Client: What are we starting from, and how does it sit?

Consultant: The target is a bacterial solute-binding protein family 5 domain-containing protein, possibly just one domain of it. The structures and outcomes here are all computed, so experiments could show something different.

Client: Here are the sequences, each chain numbered sequentially.

Target: MINSHFQAVEKTINDDPLVITFDLERIYTSQIRAYIKGKINFADGTSLALFQHVQIAENGLDITDYRYHYMNADGQMIFRYDNAPHHREIETFPHHKHLQTGLQCAIMPTVKDILREIDLIIMEALI

Starting antibody Fv: VH: EVQLQQSGAELVKPGASVKLSCTASGFTSTRSSFHWVKQRPEQGLEWIGRIYLADGDTRYDPKFQGKATITADTSSNSAYLQVSSLTSEDTAVYYCARPDNNNNEFPYWGQGTSVTVSS VL: DIQMTQTTSSLSASLGDRVTISCRASQDIEYYLNWYQQKPDGTVKLLIYYTVFLGSGVPSRFSGSGSGTDYSLTISNLEQEDVATYFCQQGYDFPLTFGGGTKLEIK

Computed backbone of the complex, before any changes:
């Protein structure tokens, strides 16, 4: 069910100790397709732009498209995970990670994985 | 300004039940929870449980399962703690506490409600 | 259940001192460690959340540190108003649990 999935995404964000505010929008494009998008703000002034498109399939819910764009206070990218089909040369195609230093192979992360990575980046900068 | 106002002190007999209340002002989000914390005289803080307002989900410390019941009324921005089958072990100050979101740190605390169980 | 241990139950120090209060978890809690101050009148205040972040209105003479199972609260330039009991609390997993507390007194 799309509603319960988006509720779980929001709960995951809401449970994170370093999230200060977030604003998410759900857009239902049909009875079986929807996306959630928005911005999450963290305690250190960094932010995550989140986009996730889902579709009801025979055996559950498919995440068909995603973009998790993490940036500093000036809007400069720290990393981005997405599955846009532009990098056919990588082993994890279409899934990949962008850094300021370049492209890396990556499997599809969960929202919880992304938030945990961000929390650790924030902590590494403070220690 | 967020404030948590708790109900007044209770003097109750063993075997009875008590229902304590906590009302929040300046804080209207259903994306947060109410937590309850017990402190027996001259002892430490003990987490009882919480209710998440968005879906009504409750979690309890196993020690309080069946002893404590947490409910909420979102229309009055209030939560309740019922403690049943009271014994002298239930004599304590009971605090309500809230996070900003549904995380597990508590920037907001009520003033505490003293419950005394005596015959 | 995650057990939180504060081995020092009471601590006596002088005005202006630096004091450190330790807290140990029975397992890795991944920085999900909070510190609270309880004044003698029973008032509870969040000092530190997620190991290092100051609560609202908390003076910078309070600081937190640690990782894994071992965490600390440091109070620099001890003041009379710091007479209180200090509790650590893990937010990693339910049930949430507190340390036993460390009562701080001024000599």
């Amino acid at each position: 069910m799309i509603n319960s999935h988006f509720q779980a995404v929001e709960k995951t964000i809401n449970d994170d100790p370093l999230v200060i505010t977030f604003d998410l929008e759900r857009i239902y494009t049909s009875q079986i397709r929807a996306y959630i998008k928005g911005k999450i703000n963290f305690a250190d002034g960094t932010s995550l732009a989140l986009f996730q498109h889902v579709q009801i399939a025979e055996n559950g819910l498919d995440i068909t498209d995603y973009r998790y764009h993490y940036m500093n206070a000036d809007g400069q990218m720290i990393f981005r995970y997405d599955n846009a089909p532009h990098h056919r040369e990588i082993e994890t195609f279409p899934h990949h990670k962008h850094l300021q230093t370049g492209l890396q192979c990556a499997i599809m992360p969960t929202v919880k994985d992304i938030l945990r990575e961000i929390d650790l980046i924030i902590m590494e900068a403070l220690i | 300004e967020v404030q948590l106002q708790q109900s007044g002190a209770e003097l109750v007999k063993p075997g009875a039940s008590v229902k304590l209340s906590c009302t929040a002002s300046g804080f209207t989000s259903t994306r947060s929870s109410f937590h309850w914390v017990k402190q027996r005289p001259e002892q430490g803080l003990e987490w009882i449980g919480r209710i998440y307002l968005a879906d009504g989900d409750t979690r309890y410390d196993p020690k309080f399962q069946g002893k404590a019941t947490i409910t909420a009324d979102t229309s009055s921005n209030s939560a309740y703690l019922q403690v049943s089958s009271l014994t002298s072990e239930d004599t304590a100050v009971y605090y309500c506490a809230r996070p900003d979101n549904n995380n597990n740190e508590f920037p907001y605390w009520g003033q505490g409600t003293s419950v005394t169980v005596s015959s | 259940d995650i057990q939180m241990t504060q081995t020092t139950s009471s601590l006596s120090a002088s005005l202006g001192d630096r004091v450190t209060i330790s807290c140990r978890a029975s397992q890795d809690i991944e920085y999900y460690l909070n510190w609270y101050q309880q004044k003698p009148d029973g008032t509870v205040k969040l000092l530190i959340y997620y190991t290092v972040f100051l609560g609202s209105g908390v003076p910078s003479r309070f600081s937190g540190s640690g990782s894994g199972t071992d965490y600390s609260l440091t109070i620099s330039n001890l003041e009379q108003e710091d007479v209180a009991t200090y509790f650590c609390q893990q937010g990693y997993d339910f049930p949430l649990t507190f340390g036993g507390g460390t009562k701080l007194e001024i000599k």

Consultant: Heavy-chain CDR-H3 lies along the target's stretch from N14 to V19, hydrogen bonding largely to its backbone. Heavy-chain Y52 meets target K11 and N14. Light-chain aromatics cover target P17, L18 and a helix face bearing M123, while light-chain E30 forms a salt bridge with target R116.

Client: What does heavy-chain N103->Q do in the first trial?

Consultant: It ranks better and becomes the incumbent, the design to beat. Asparagine made a backbone hydrogen bond with target N14. Glutamine instead bonds to the backbone of D16 and V19, still touching P17. Its extra length probably brings those groups within reach.

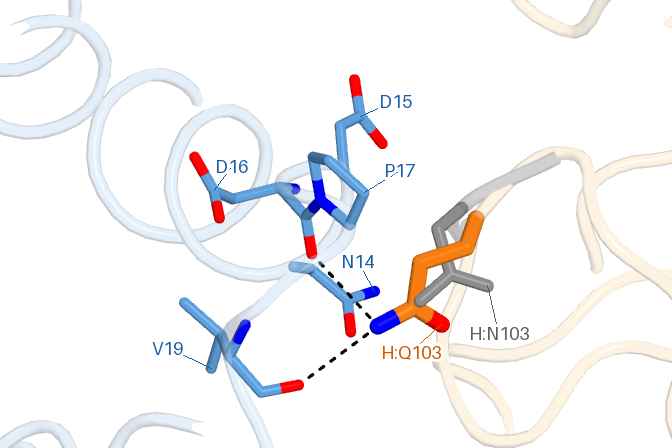
Heavy-chain N103->Q near target N14, D16, P17 and V19, with the old side chain gray, the new one orange and target residues blue. Here and below, any dashes link polar atoms that lie close in one sampled model; a bond that most other predictions lack is treated as absent in the text.

Client: And heavy-chain D100->L?

Consultant: This is predicted to strengthen binding and is kept. Aspartate had no lasting contact, whereas leucine rests against target I20, plausibly covering a hydrophobic surface that a charge suits poorly. Light-chain V52 also gains contact with target L126.

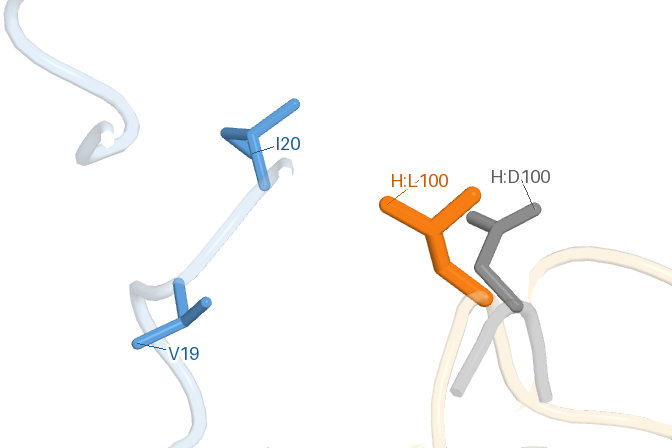
Heavy-chain D100->L beside target V19 and I20.

Client: How does heavy-chain N102->T fare?

Consultant: It ranks far worse, so the incumbent stays. Asparagine shared a backbone hydrogen bond with target N14 and also bonded to D15. The variant cannot be placed reliably, but short, branched threonine may fail to reproduce that arrangement.

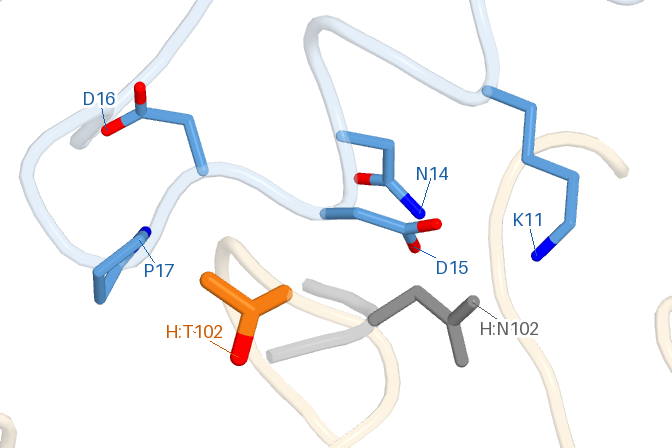
Heavy-chain N102->T with target K11, N14 and D15.

Client: What about heavy-chain R31->M with light-chain Y50->L?

Consultant: The pair ranks worse and is dropped. Methionine keeps the backbone bond to target N14 but loses arginine's contacts with F22. Leucine still touches target P17, L18 and M123, but gives up tyrosine's contact with D119 and hydrogen bond to R116. Either substitution could be responsible.

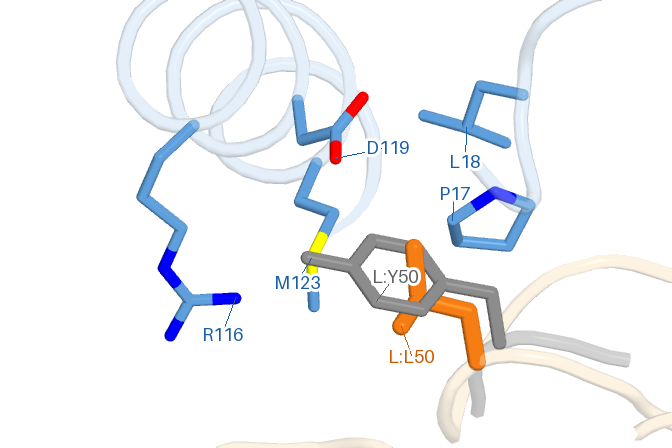
Light-chain Y50->L with target P17, L18, R116, D119 and M123.

Client: And light-chain Y31->E/Y50->L?

Consultant: These are predicted to weaken binding greatly, and neither is kept. Y31 lay against target L120 and M123, with Y50 also touching M123. No dependable binding geometry emerges, though putting a charge against that hydrophobic face is a plausible cost.

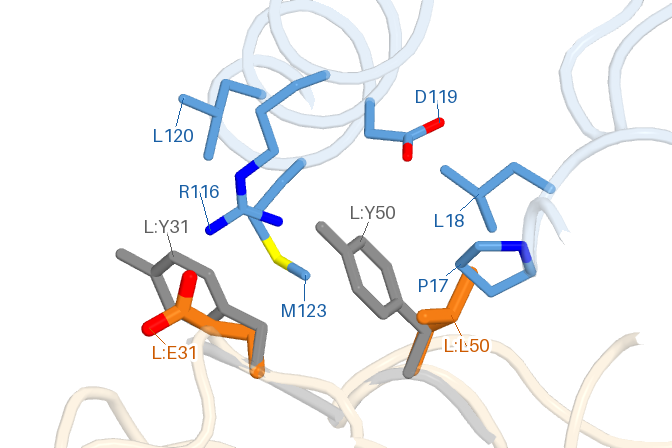
Light-chain Y31->E/Y50->L, laid onto the earlier pose, near target R116, L120 and M123.

Client: What happens with heavy-chain N101->Y/E105->W?

Consultant: The design ranks better and takes over as incumbent. Tyrosine trades asparagine's bonds to the target backbone at V19 and I20 for one at F22, and lies against N14, T21 and F22. Glutamate only grazed target P17, whereas tryptophan bonds to its backbone and touches I20. Light-chain Y49 also gains target A43. Broader surface coverage may explain the gain, but the credit is shared.

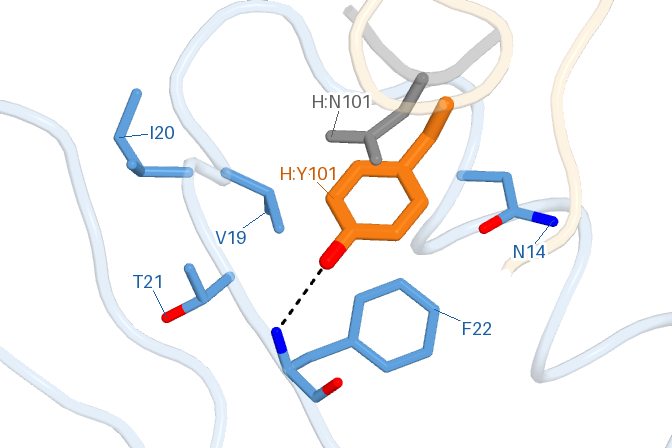
Heavy-chain N101->Y among target N14, V19, I20, T21 and F22.

Client: What about light-chain Y49->G, in the framework?

Consultant: It ranks worse, so tyrosine stays. Glycine loses the ring's contacts with target I20 and A43, and heavy-chain W105 loses I20 too. This framework residue seems both to touch the target and to support its neighbor.

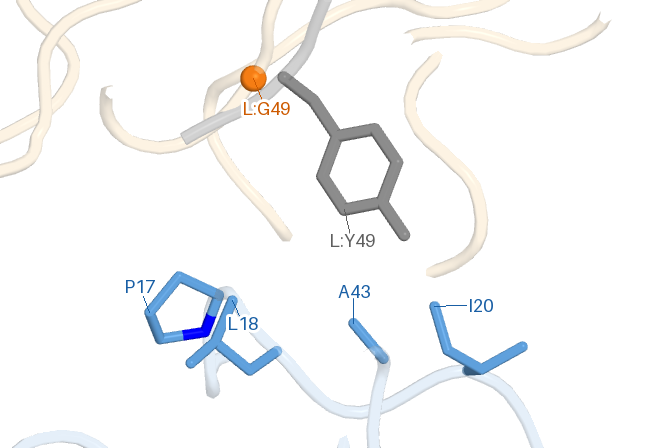
Light-chain Y49->G near target I20 and A43.

Client: And heavy-chain R31->I?

Consultant: The ranking is about the same, and the incumbent stands. Arginine's salt bridge with target E10 gives way to a glancing contact with N14, while heavy-chain Y101 gains a bond to the backbone of target I20. The bridge appears dispensable here, or its loss is offset.

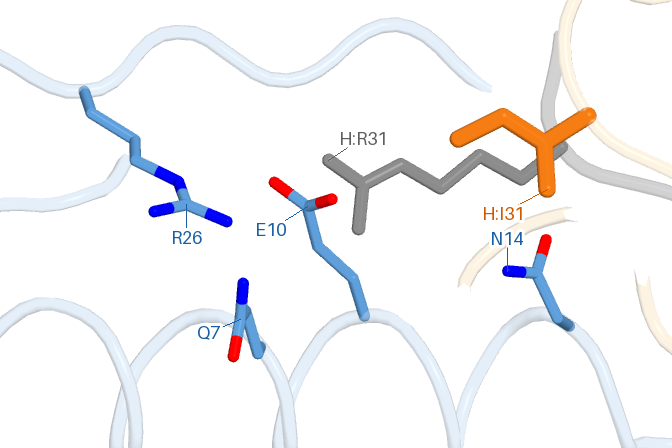
Heavy-chain R31->I with target E10, N14 and R26.

Client: How about heavy-chain Y101->P with light-chain Y31->S?

Consultant: Together they rank far worse and are discarded. The tyrosines covered target F22 and M123, respectively, and the variant has no trustworthy placement. Proline may distort the loop and serine offers little hydrophobic surface, but their effects cannot be separated.

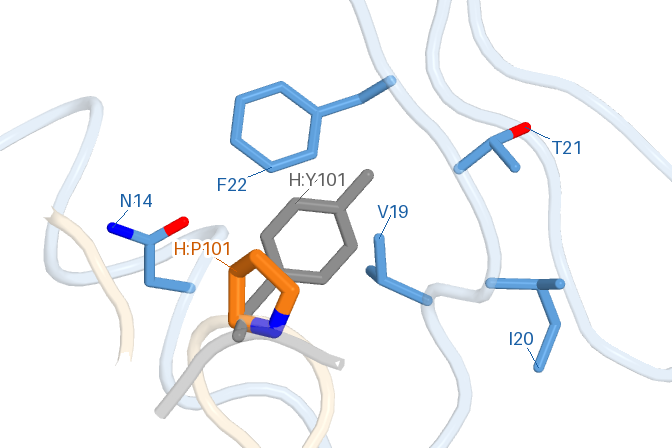
Heavy-chain Y101->P, laid onto the earlier pose, near target N14, T21 and F22.

Client: What comes of heavy-chain Y101->V/N102->R?

Consultant: Predicted binding is much weaker, so the incumbent holds. Valine keeps target N14 and F22 but loses T21 and the backbone bond. Arginine forms a salt bridge with target D15, yet brings its positive charge close to K11. Heavy-chain Q103 also loses target D16 and P17, suggesting a disturbed loop.

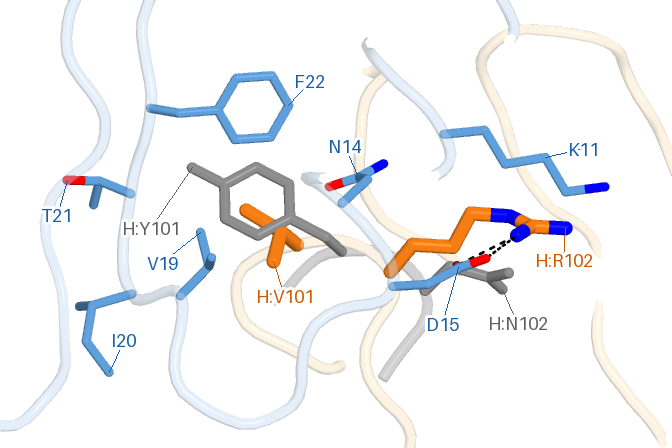
Heavy-chain Y101->V/N102->R with target K11, N14, D15 and F22.

Client: And heavy-chain Y52->D/Y101->L?

Consultant: This pair ranks better and is carried forward. Aspartate replaces tyrosine's contacts with target K11 and N14 by a salt bridge to K11. Leucine fits against target N14, V19 and F22 without the former backbone bond, and heavy-chain W105 loses target I20. Charge pairing and hydrophobic fit could both contribute.

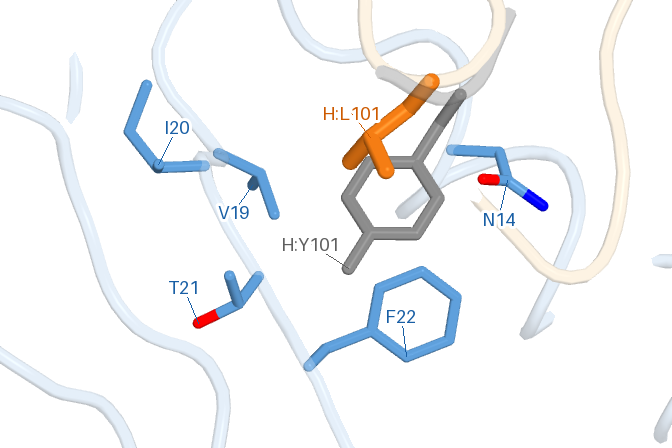
Heavy-chain Y101->L among target N14, V19 and F22.

Client: What does heavy-chain R31->Y/Q103->K do?

Consultant: It ranks far worse and is set aside. Tyrosine swaps the salt bridge with target E10 for a hydrogen bond and touches N14 and F22. Lysine keeps glutamine's backbone partners and adds N14. However, heavy-chain D52 loses its bridge to target K11, and heavy-chain N102 its backbone pairing with N14. Those losses may outweigh the local gains.

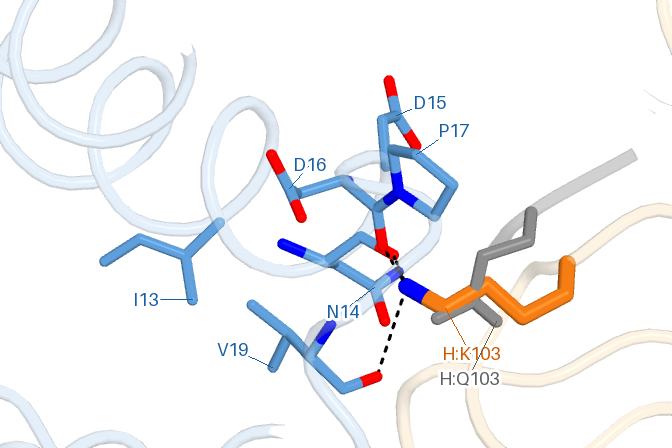
Heavy-chain Q103->K with target N14, D16, P17 and V19.

Client: And heavy-chain S29->K with light-chain Y31->F?

Consultant: Predicted binding is essentially unchanged, and neither is adopted. Serine had no regular partner, and lysine merely brushes target F22. Phenylalanine covers target M123 and I127 just as tyrosine did, suggesting the hydroxyl adds little.

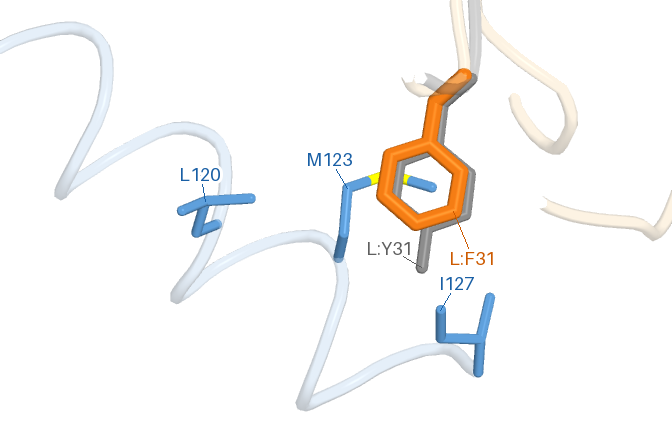
Light-chain Y31->F beside target L120, M123 and I127.

Client: How does heavy-chain L101->T with light-chain V52->F turn out?

Consultant: It ranks far below the incumbent, which stays. Threonine loses target F22 and only skims N14, V19 and I20. Phenylalanine adds target L126 to valine's contact with M123, but the bridge to K11 and a bond to D16 disappear. Poorer filling at heavy-chain 101 is one possible cause, and the bulkier ring another.

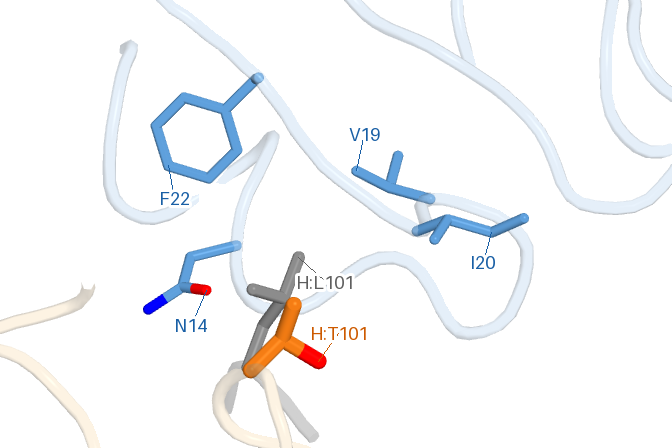
Heavy-chain L101->T near target N14, V19, I20 and F22.

Client: What about heavy-chain L100->F with light-chain Y50->W?

Consultant: The combination is predicted to weaken binding sharply and is dropped. Phenylalanine touches target I20, as leucine did. Tryptophan gains target D119 but loses the hydrogen bond to R116, and light-chain Y31 loses target I127. The larger rings may fit poorly, though the contacts hardly explain so large a decline.

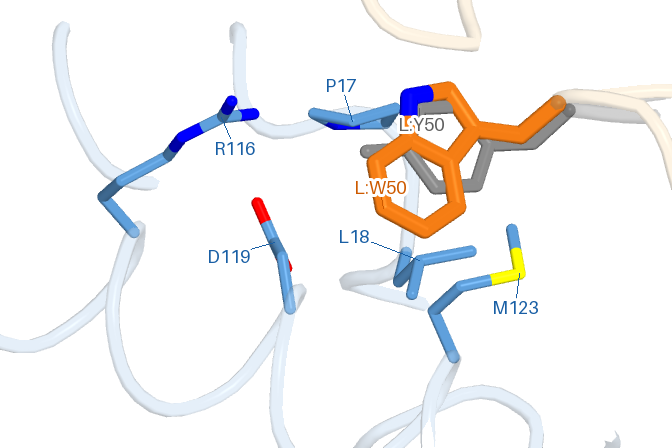
Light-chain Y50->W with target P17, L18, R116, D119 and M123.

Client: And heavy-chain N102->E with light-chain Y50->W?

Consultant: That ranks far worse, leaving the incumbent in place. Glutamate forms a salt bridge with target K11, but sits near negatively charged D15, which asparagine hydrogen bonded. Tryptophan again forfeits the bond to R116. With opposite charges so close on the target, heavy-chain 102 may suit a neutral amide best, although this trial does not isolate it.

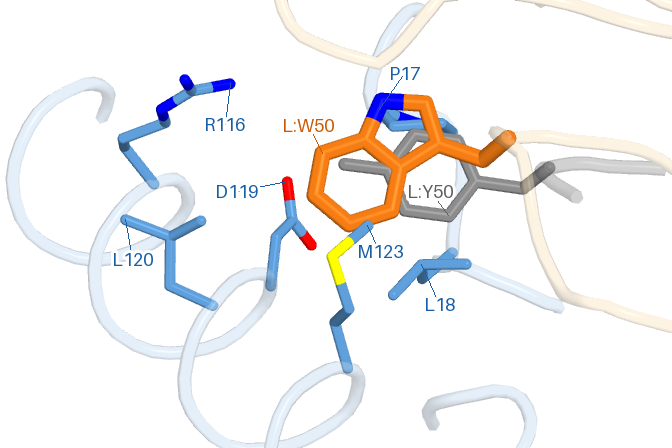
Light-chain Y50->W near target R116, D119, L120 and M123.

Client: What does heavy-chain T30->A change?

Consultant: It ranks about level and is not kept. Neither residue makes a persistent target contact, which fits the lack of effect.

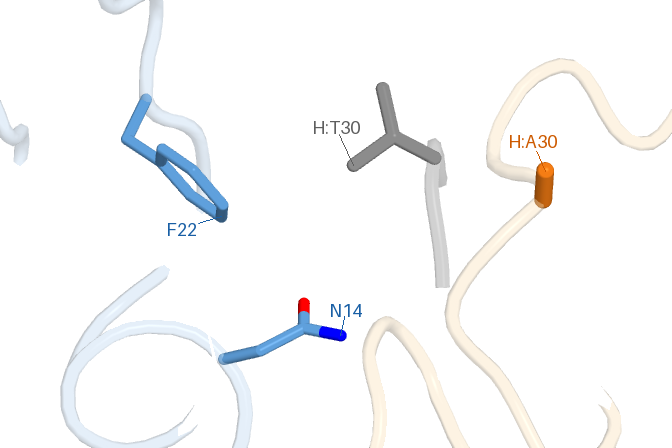
Heavy-chain T30->A with target N14 and F22.

Client: Which design is best overall?

Consultant: The one carrying heavy-chain Y52->D/D100->L/N101->L/N103->Q/E105->W, with the light chain unchanged. It ranks far better than the start, and its interface is predicted with confidence.

Final sequence: VH: EVQLQQSGAELVKPGASVKLSCTASGFTSTRSSFHWVKQRPEQGLEWIGRIDLADGDTRYDPKFQGKATITADTSSNSAYLQVSSLTSEDTAVYYCARPLLNQNWFPYWGQGTSVTVSS VL: DIQMTQTTSSLSASLGDRVTISCRASQDIEYYLNWYQQKPDGTVKLLIYYTVFLGSGVPSRFSGSGSGTDYSLTISNLEQEDVATYFCQQGYDFPLTFGGGTKLEIK

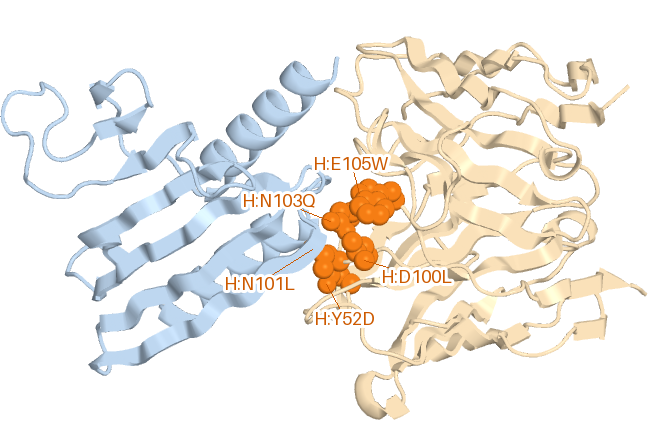
The whole final complex, with the target pale blue, the binder pale orange and side chains that differ from the start as orange spheres.

Client: So what does this target want from a binder?

Consultant: The predictions favor a CDR-H3 that combines hydrophobic contact with hydrogen bonds to the target's exposed backbone. Single substitutions support heavy-chain L100 against target I20, N102 at target N14 and D15, and Q103 reaching the backbone of D16 and V19. Heavy-chain D52 opposite target K11, L101 against V19 and F22, and W105 at P17 are favored too, though each arrived in a pair.

On the light chain, they favor Y49, tyrosine or phenylalanine at 31 over target M123, and Y50, whose ring covers target P17 and L18 while its hydroxyl can bond to R116. Light-chain E30, Y32 and F53 also contact the target but are never varied. Heavy-chain 29 to 31 tolerate some change.

The clearest things to avoid are threonine at heavy-chain 102 and glycine at light-chain 49. On the less direct evidence of paired substitutions, the predictions also disfavor charges at heavy-chain 102, proline or short branched residues at heavy-chain 101, small polar or acidic residues at light-chain 31, and leucine or tryptophan at light-chain 50.